The target is the (S)-ureidoglycine aminohydrolase cupin domain-containing protein from Pseudomonadota.

Target sequence: MIKPLMLDKALPELMPIGSVTNLGSVVVEGDPQASGAMIHGEPTDNLTCGIFACTKGKFKMTYPFDEMATVHEGSVKLTDIKTGVTVEYHKGDSWFTAKGTEVLWDITGERFVKHYMACINGQISG

Starting antibody Fv, with heavy chain (HC) and light chain (LC) each numbered sequentially: VH: QVQLVQSGAEVKKPGASVKVSCKAFGYTDTDYKIHWVRQAPGQGLEWVGWISMDDDETNYAQKFQGRVTMTRDTSISTAYMELSRLRSDDTAVYYCARFRYFFSGFSIWGQGTMVTVSS VL: DIQMTQSPSSVSASVGDRVTIACRASESISFFLNWYQQRPGKAPQLLIYAASLLASGVPSRFSGSGSGTDFTLTINSLQPEDFATYYCQQTISSPVTFGGGTKLEIK

Predicted structure:
Amino acid sequence: MIKPLMLDKALPELMPIGSVTNLGSVVVEGDPQASGAMIHGEPTDNLTCGIFACTKGKFKMTYPFDEMATVHEGSVKLTDIKTGVTVEYHKGDSWFTAKGTEVLWDITGERFVKHYMACINGQISG
Amino acid sequence: QVQLVQSGAEVKKPGASVKVSCKAFGYTDTDYKIHWVRQAPGQGLEWVGWISMDDDETNYAQKFQGRVTMTRDTSISTAYMELSRLRSDDTAVYYCARFRYFFSGFSIWGQGTMVTVSS
Amino acid sequence: DIQMTQSPSSVSASVGDRVTIACRASESISFFLNWYQQRPGKAPQLLIYAASLLASGVPSRFSGSGSGTDFTLTINSLQPEDFATYYCQQTISSPVTFGGGTKLEIK
């Protein structure tokens, strides 16, 4: 089954997740609030795909999964803590984060939205 | 409006089987799981398992392995739970339920199906 | 399997009282903790998800707190419709498991 994630279409209803600390993040600045929508998967599944939104602020996250993400709305600066490299991503940009990577998130606008696919205990074949 | 509607109450003898249905209304997607939860009279909630409406994958609680079979018919958006070799302690209300969203818990429940097993 | 332990198993209270119900997980479940309200003869209804967030239409007198292994549901200023049974549930790991329930009765 094909489930579209369209950059040019309105978002479905997003459900509150609360503070990013609910997702295991450490807040550095502000009070970033997360919300999202599930396109595929449930909490106990290895593979999940969906929409994540977050409000202004800075937080650190150690990724418990491998993730590919594409910006739908807004911008985010991501710093790989180990390398010190910072890249800013805008609508249509994508990145991959390997499980175990510690990342500093910096959302300077009022709202950031991404499409994501995450895999907790798998390998990406290829 | 999203809802789950279950088949009616059943009375069965020990050793028989029962098949309960759960029909989904108001959904625009098919990539979800239907979870089954039962509740014996005066008792708490007990998870039975789930079926994926996308690909038929199932996951059963160990207690029910070998006695429960979950199936689906996507053409009518319906999940089924069949429990075989019924015992009196299988008397319970059987609920179907699903997540609406990843972190939301079971936000949508069927009305329940009472299954009575009596000799 | 992750065992969920609720306490107390029952509590008697009056309209207007404040009640706190505890739920403990046998291992960390982070914030994957939900609370349900079940009135007699009815299906459970989602009350709180993600440990602390109110489901749609739930009055603000309900609140949840905690993370990891220790969680609480608090009901401020009880109303007559709040007399029901309450269940916690973890959803971080299969199998999904529920607490044993707490019956809230009118004094």

All structures and binding effects described here are computed predictions, and none has been measured.

## Variant 1: LC L53->N

According to the prediction, LC L53->N in CDR-L2 makes the binder better at holding the target. The leucine rests against target I17, and the asparagine does the same, so the contacts do not explain the gain. A polar side chain may simply be more comfortable here than a hydrophobic one. This variant becomes the current lead.

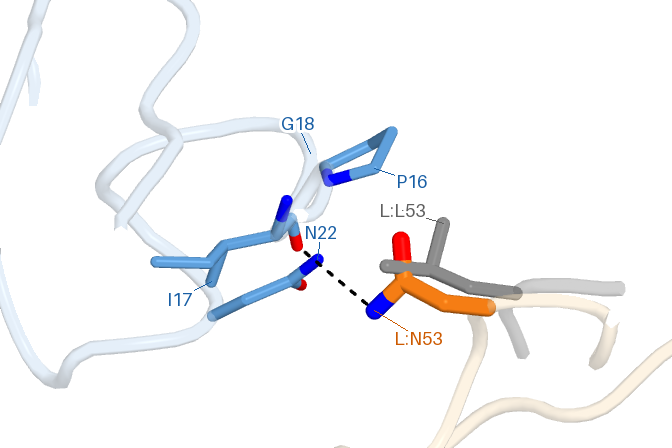
LC L53->N near target P16, I17, G18 and N22, with the old side chain in gray, the new one in orange and the target residues in blue. The close-ups each come from a single predicted structure, whose polar contacts are dashed; the discussion ignores those that don't recur across predictions.

## Variant 2: HC K33->R

Set against the current lead, the variant with HC K33->R in CDR-H1 shows inferior predicted binding. The lysine lies against target E42 and forms a salt bridge with target D45, while the broader charged group of arginine bridges to both.

Elsewhere, HC F102 picks up target A37, but the hold on the target's N-terminus loosens. HC D29 loses its contact with target M1 and its salt bridge with target K3, and HC D31 stops packing against K3. These losses plausibly outweigh the added bridge, and the lead keeps its lysine.

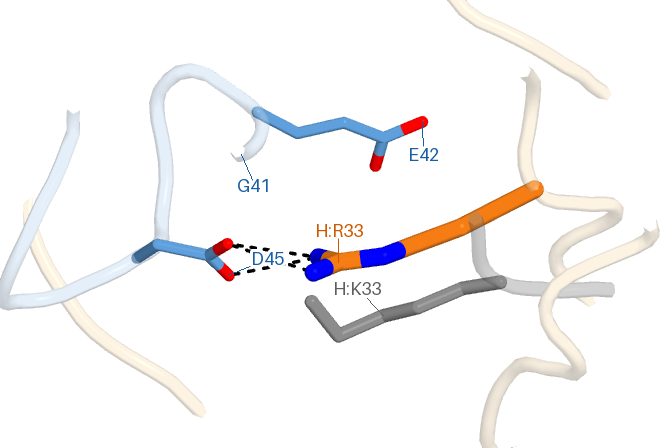
HC K33->R beside target G41, E42 and D45.

## Variant 3: HC S104->L

As a variant of the current lead, HC S104->L in CDR-H3 is modelled as a weaker binder. Both side chains touch only target M15, so the extra hydrophobic bulk finds no new partner. HC F102 gains target A37, but HC D29 again lets go of target M1 and K3, and HC H35 no longer packs against target E42. In this setting the leucine seems to disturb more than it adds, and it is not kept.

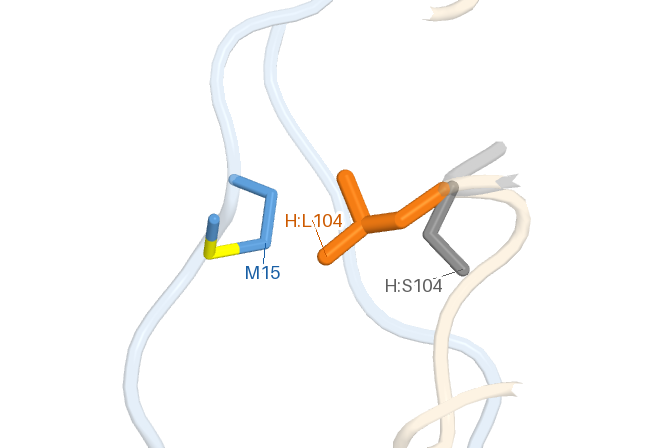
HC S104->L next to target M15.

## Variant 4: HC Y101->N, LC N53->L and LC S94->R

The predicted effect of combining HC Y101->N in CDR-H3, LC N53->L in CDR-L2 and LC S94->R in CDR-L3 is unfavorable for binding. HC Y101 leans on target M15, whereas the asparagine has no lasting partner. The restored LC leucine meets target N22 instead of I17. LC S94 only grazes target T44, while the arginine lies against it and hydrogen-bonds to its backbone.

The binder also shifts on the target. HC K33 gains a backbone hydrogen bond with target E42 and LC V96 reaches target T44, but HC D29 and D31 lose contacts at the target's N-terminus. No single replacement can be blamed, and all three are dropped.

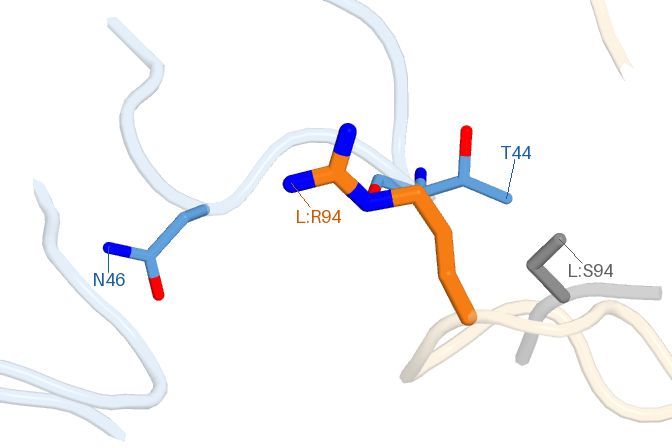
LC S94->R with target T44 and N46.

## Variant 5: HC R100->N, HC S104->L and LC S30->L

As far as predicted binding goes, HC R100->N and HC S104->L in CDR-H3, together with LC S30->L in CDR-L1, are beneficial. HC position 100 has no stable contact with the target in either form. HC L104 now reaches target M38 and P43 as well as M15, a nonpolar group well suited to leucine. LC L30 meets target L23, where the serine had no steady partner.

HC Y101 moves from target M15 to M38, I39 and H40. The HC D29 salt bridge with target K3 is lost, as is the packing of HC H35 against target E42. Since HC S104->L was unfavorable alone, its companions probably help, perhaps by letting CDR-H3 settle differently, but their shares cannot be separated. All three enter the current lead.

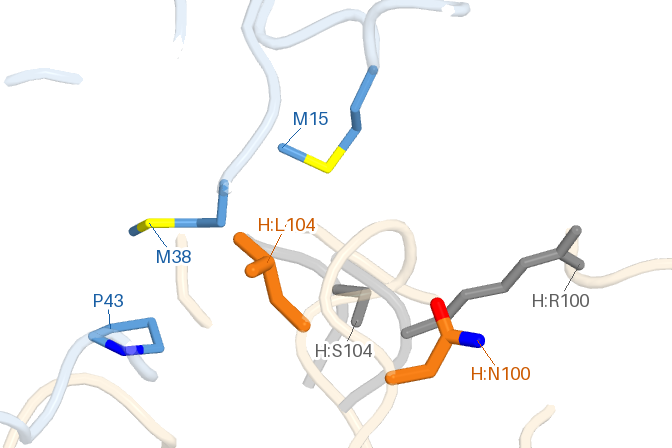
HC S104->L and HC R100->N, shown with target M15, M38 and P43.

## Variant 6: HC Y101->V, HC F102->Y and LC F32->I

According to the prediction, HC Y101->V and HC F102->Y in CDR-H3, with LC F32->I in CDR-L1, make the binder much worse at holding the target. HC Y101 lies along target M38 through G41, but the short valine only brushes M38 and G41. HC F102 now sits against target E13, L14 and M15, and tyrosine keeps those contacts. LC position 32 likewise keeps target P43.

Lost reach at HC position 101 is the most visible change, although the added hydroxyl or the loss of an aromatic ring against proline could also matter. The current lead is unchanged.

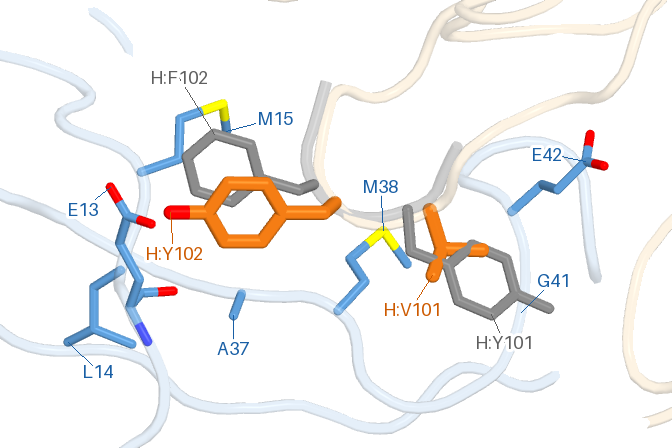
HC F102->Y and HC Y101->V among target E13, L14, M15, M38, G41 and E42.

## Variant 7: HC F102->L

When HC F102->L in CDR-H3 is set against the current lead, its computed binding is about the same. The phenylalanine covers target E13, L14 and M15, while the leucine only skims E13 and M15. Losing this packing at little cost suggests that the ring contributes little overall. The lead retains the phenylalanine.

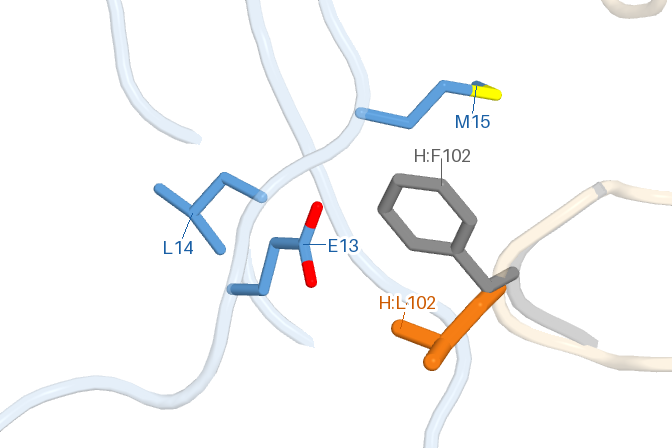
HC F102->L alongside target E13, L14 and M15.

## Variant 8: HC D31->N

With HC D31->N in CDR-H1, the design is predicted to be a far weaker binder than the current lead. The aspartate packs against target M1 and K3, forms a salt bridge with K3 and hydrogen-bonds to target H40. Asparagine still touches M1, but offers K3 only a hydrogen bond and loses H40. The two side chains are nearly the same size, which points to the missing negative charge as the cause. The aspartate stays.

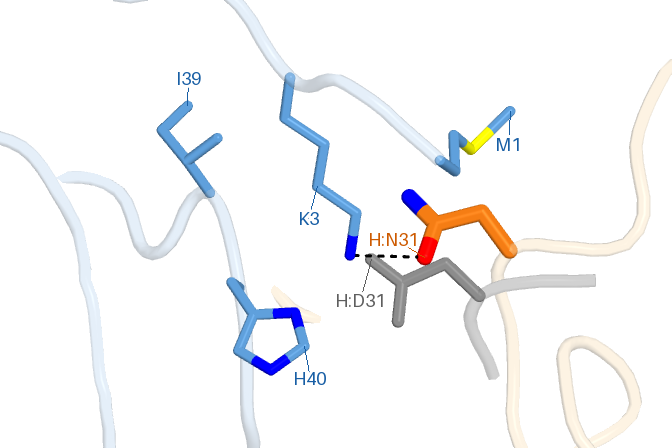
HC D31->N near target M1, K3, I39 and H40.

## Variant 9: HC K33->R

Applied to the current lead, HC K33->R in CDR-H1 has a favorable predicted effect on binding. As in variant 2, arginine keeps the lysine's contacts with target E42 and D45 and adds a salt bridge to E42. HC D29 loses target M1, and HC D31 gives up its packing against target K3 and its hydrogen bond to target H40, though it keeps its salt bridge.

The same replacement thus has opposite outcomes in two backgrounds. One possible reason is that the HC D29 bridge to target K3 is already gone, so arginine no longer incurs that cost. HC R33 is carried forward.

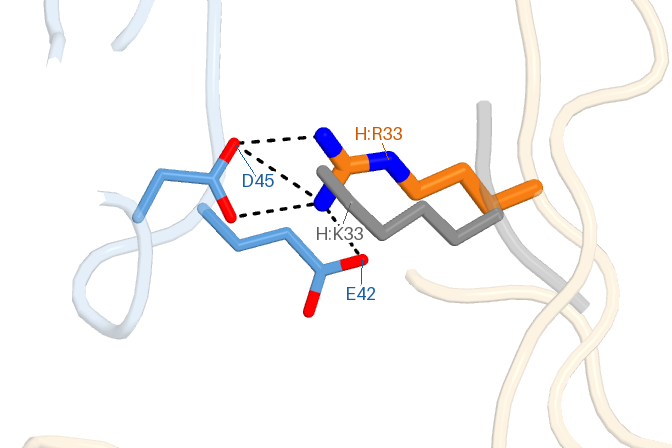
HC K33->R with target E42 and D45.

## Variant 10: HC Y101->L and HC F102->N

For binding the target, HC Y101->L with HC F102->N in CDR-H3 is expected to be beneficial. HC Y101 at this stage touches target M38, G41 and E42, and leucine preserves the M38 and E42 contacts. HC N102 gives up the ring's contacts with target E13, L14 and M15.

A smaller set of contacts does not explain the gain. It does fit variant 7, where the ring at HC position 102 appears dispensable, and leucine seems to reach target M38 better than valine does. Both replacements join the current lead.

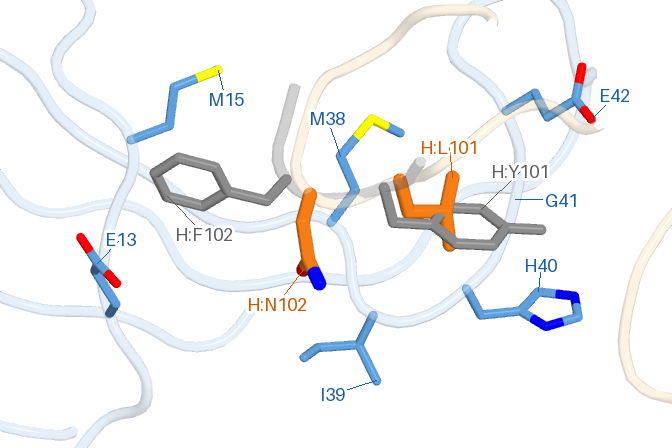
HC Y101->L and HC F102->N near target E13, M15 and M38 through E42.

## Variant 11: HC D31->K, HC F99->H and LC I92->Q

In the prediction, HC D31->K in CDR-H1, HC F99->H in CDR-H3 and LC I92->Q in CDR-L3 leave the binder much worse at holding the target. HC K31 still touches target M1, but loses the salt bridge and carries the same charge as target K3. HC H99 keeps target E42 and hydrogen-bonds to it, but loses target P43. LC position 92 only grazes target P43 and T44 either way.

HC L101 also comes away from target M38 and E42, and HC L104 from M38. The charge reversal is a likely contributor given variant 8, and looser CDR-H3 packing may add to it. None of the three is kept.

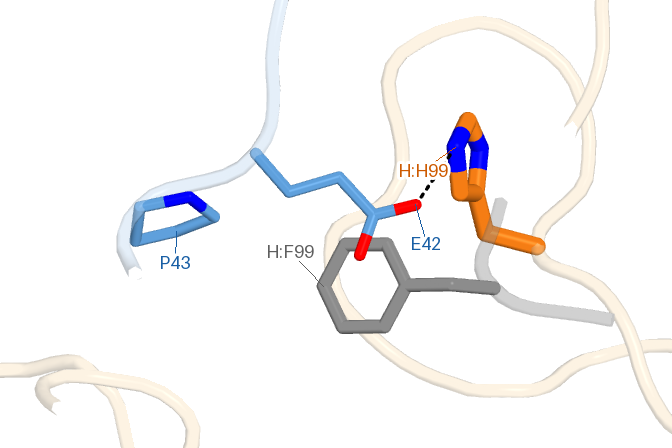
HC F99->H beside target E42 and P43.

## Variant 12: LC S94->D

Compared with the current lead, LC S94->D in CDR-L3 gives practically indistinguishable predicted binding. The serine now rests against target T44, while the aspartate makes only glancing contact and gains no charged partner. This contact appears to carry little weight, and the serine remains.

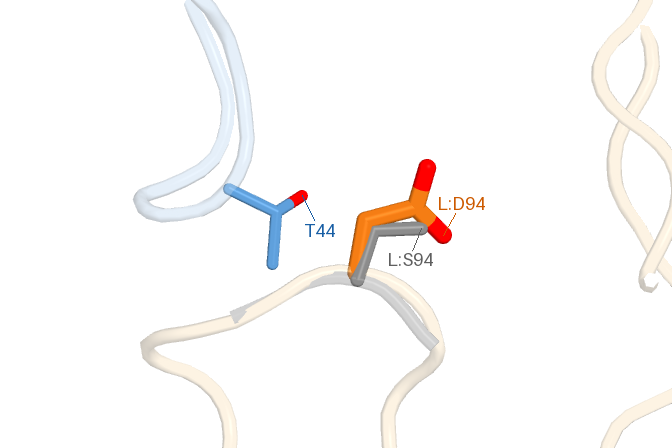
LC S94->D next to target T44.

## Variant 13: HC R33->Y

As a variant of the current lead, HC R33->Y in CDR-H1 is computed to be a far weaker binder. Tyrosine lies against target G41 and E42 and hydrogen-bonds to target D45, but the arginine's salt bridges to both acids disappear. HC W50 gains contact with target D45, and HC E57 comes close to that same acid, pairing like charges. This acidic patch appears to need a positive partner, so the arginine stays.

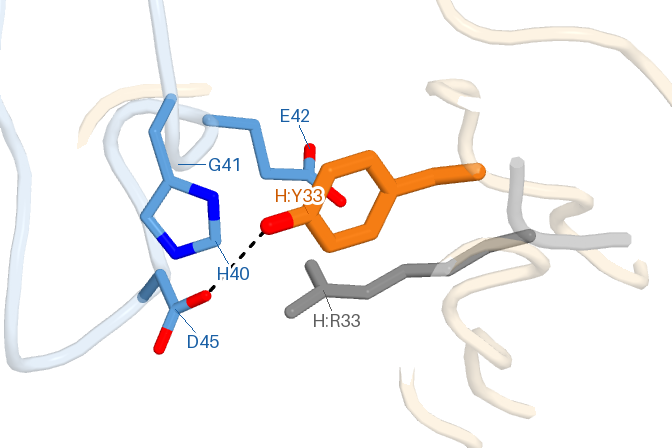
HC R33->Y with target H40, G41, E42 and D45.

## Variant 14: HC F99->N

The modelled effect of HC F99->N in CDR-H3 is unfavorable for binding. The ring's packing against target E42 and P43 is exchanged for a hydrogen bond to E42. As with histidine in variant 11, HC L101 loses target M38 and E42, and HC L104 loses M38. The repetition suggests that the phenylalanine both covers the proline and supports the rest of the loop. It is retained.

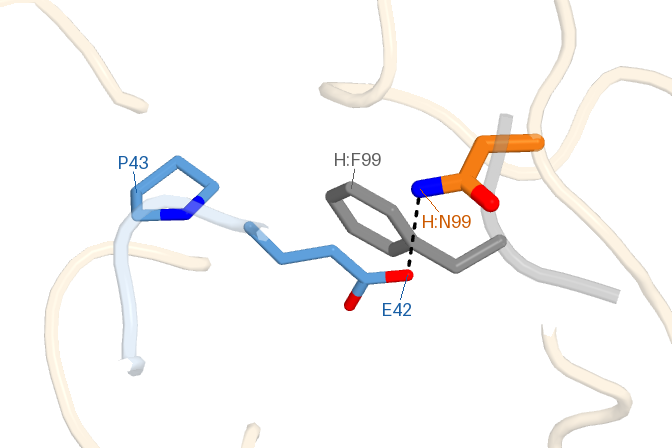
HC F99->N near target E42 and P43.

## The resulting design and what the target favors

The best design is variant 10, predicted to bind far better than the start, with a confidently modelled interface. It carries HC K33->R, R100->N, Y101->L, F102->N and S104->L, along with LC S30->L and L53->N.

Final sequence: VH: QVQLVQSGAEVKKPGASVKVSCKAFGYTDTDYRIHWVRQAPGQGLEWVGWISMDDDETNYAQKFQGRVTMTRDTSISTAYMELSRLRSDDTAVYYCARFNLNFLGFSIWGQGTMVTVSS VL: DIQMTQSPSSVSASVGDRVTIACRASESILFFLNWYQQRPGKAPQLLIYAASNLASGVPSRFSGSGSGTDFTLTINSLQPEDFATYYCQQTISSPVTFGGGTKLEIK

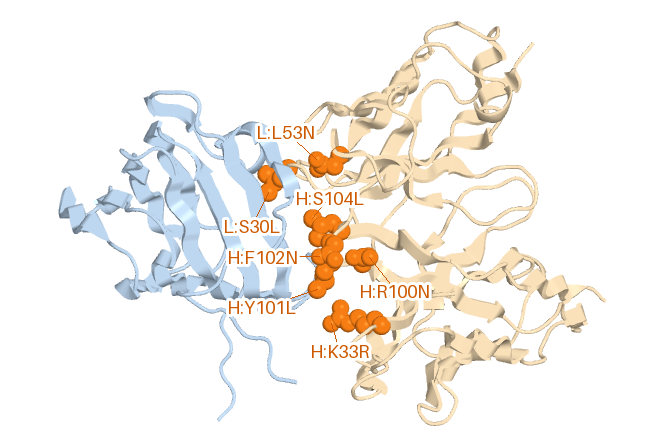
The whole final complex, with the target in pale blue, the binder in pale orange and the side chains that differ from the start as orange spheres.

The predictions favor two charge matches in CDR-H1: aspartate at HC position 31 for target K3, and a positive side chain at HC position 33 for target E42 and D45. Arginine is preferred there in the later background, and HC H35 adds a hydrogen bond to E42.

They also favor nonpolar cover over target M15, M38 and P43, supplied by HC F99, L101 and L104 and by LC F32, Y49 and A50. LC L30 and F31 extend that cover to target L23. Asparagine is preferred to leucine at LC position 53, where it hydrogen-bonds to the backbone of target P16 in the final model. HC position 102 and LC position 94 appear more tolerant.

The predictions argue against neutralizing either CDR-H1 charge or trading the HC F99 ring for a polar group, even when a hydrogen bond results. Valine and asparagine at HC position 101 are also suspect, though they appear only in combinations. HC K33->R and HC S104->L each occur in both weaker and stronger predicted binders, so each is best judged together with the residues around it.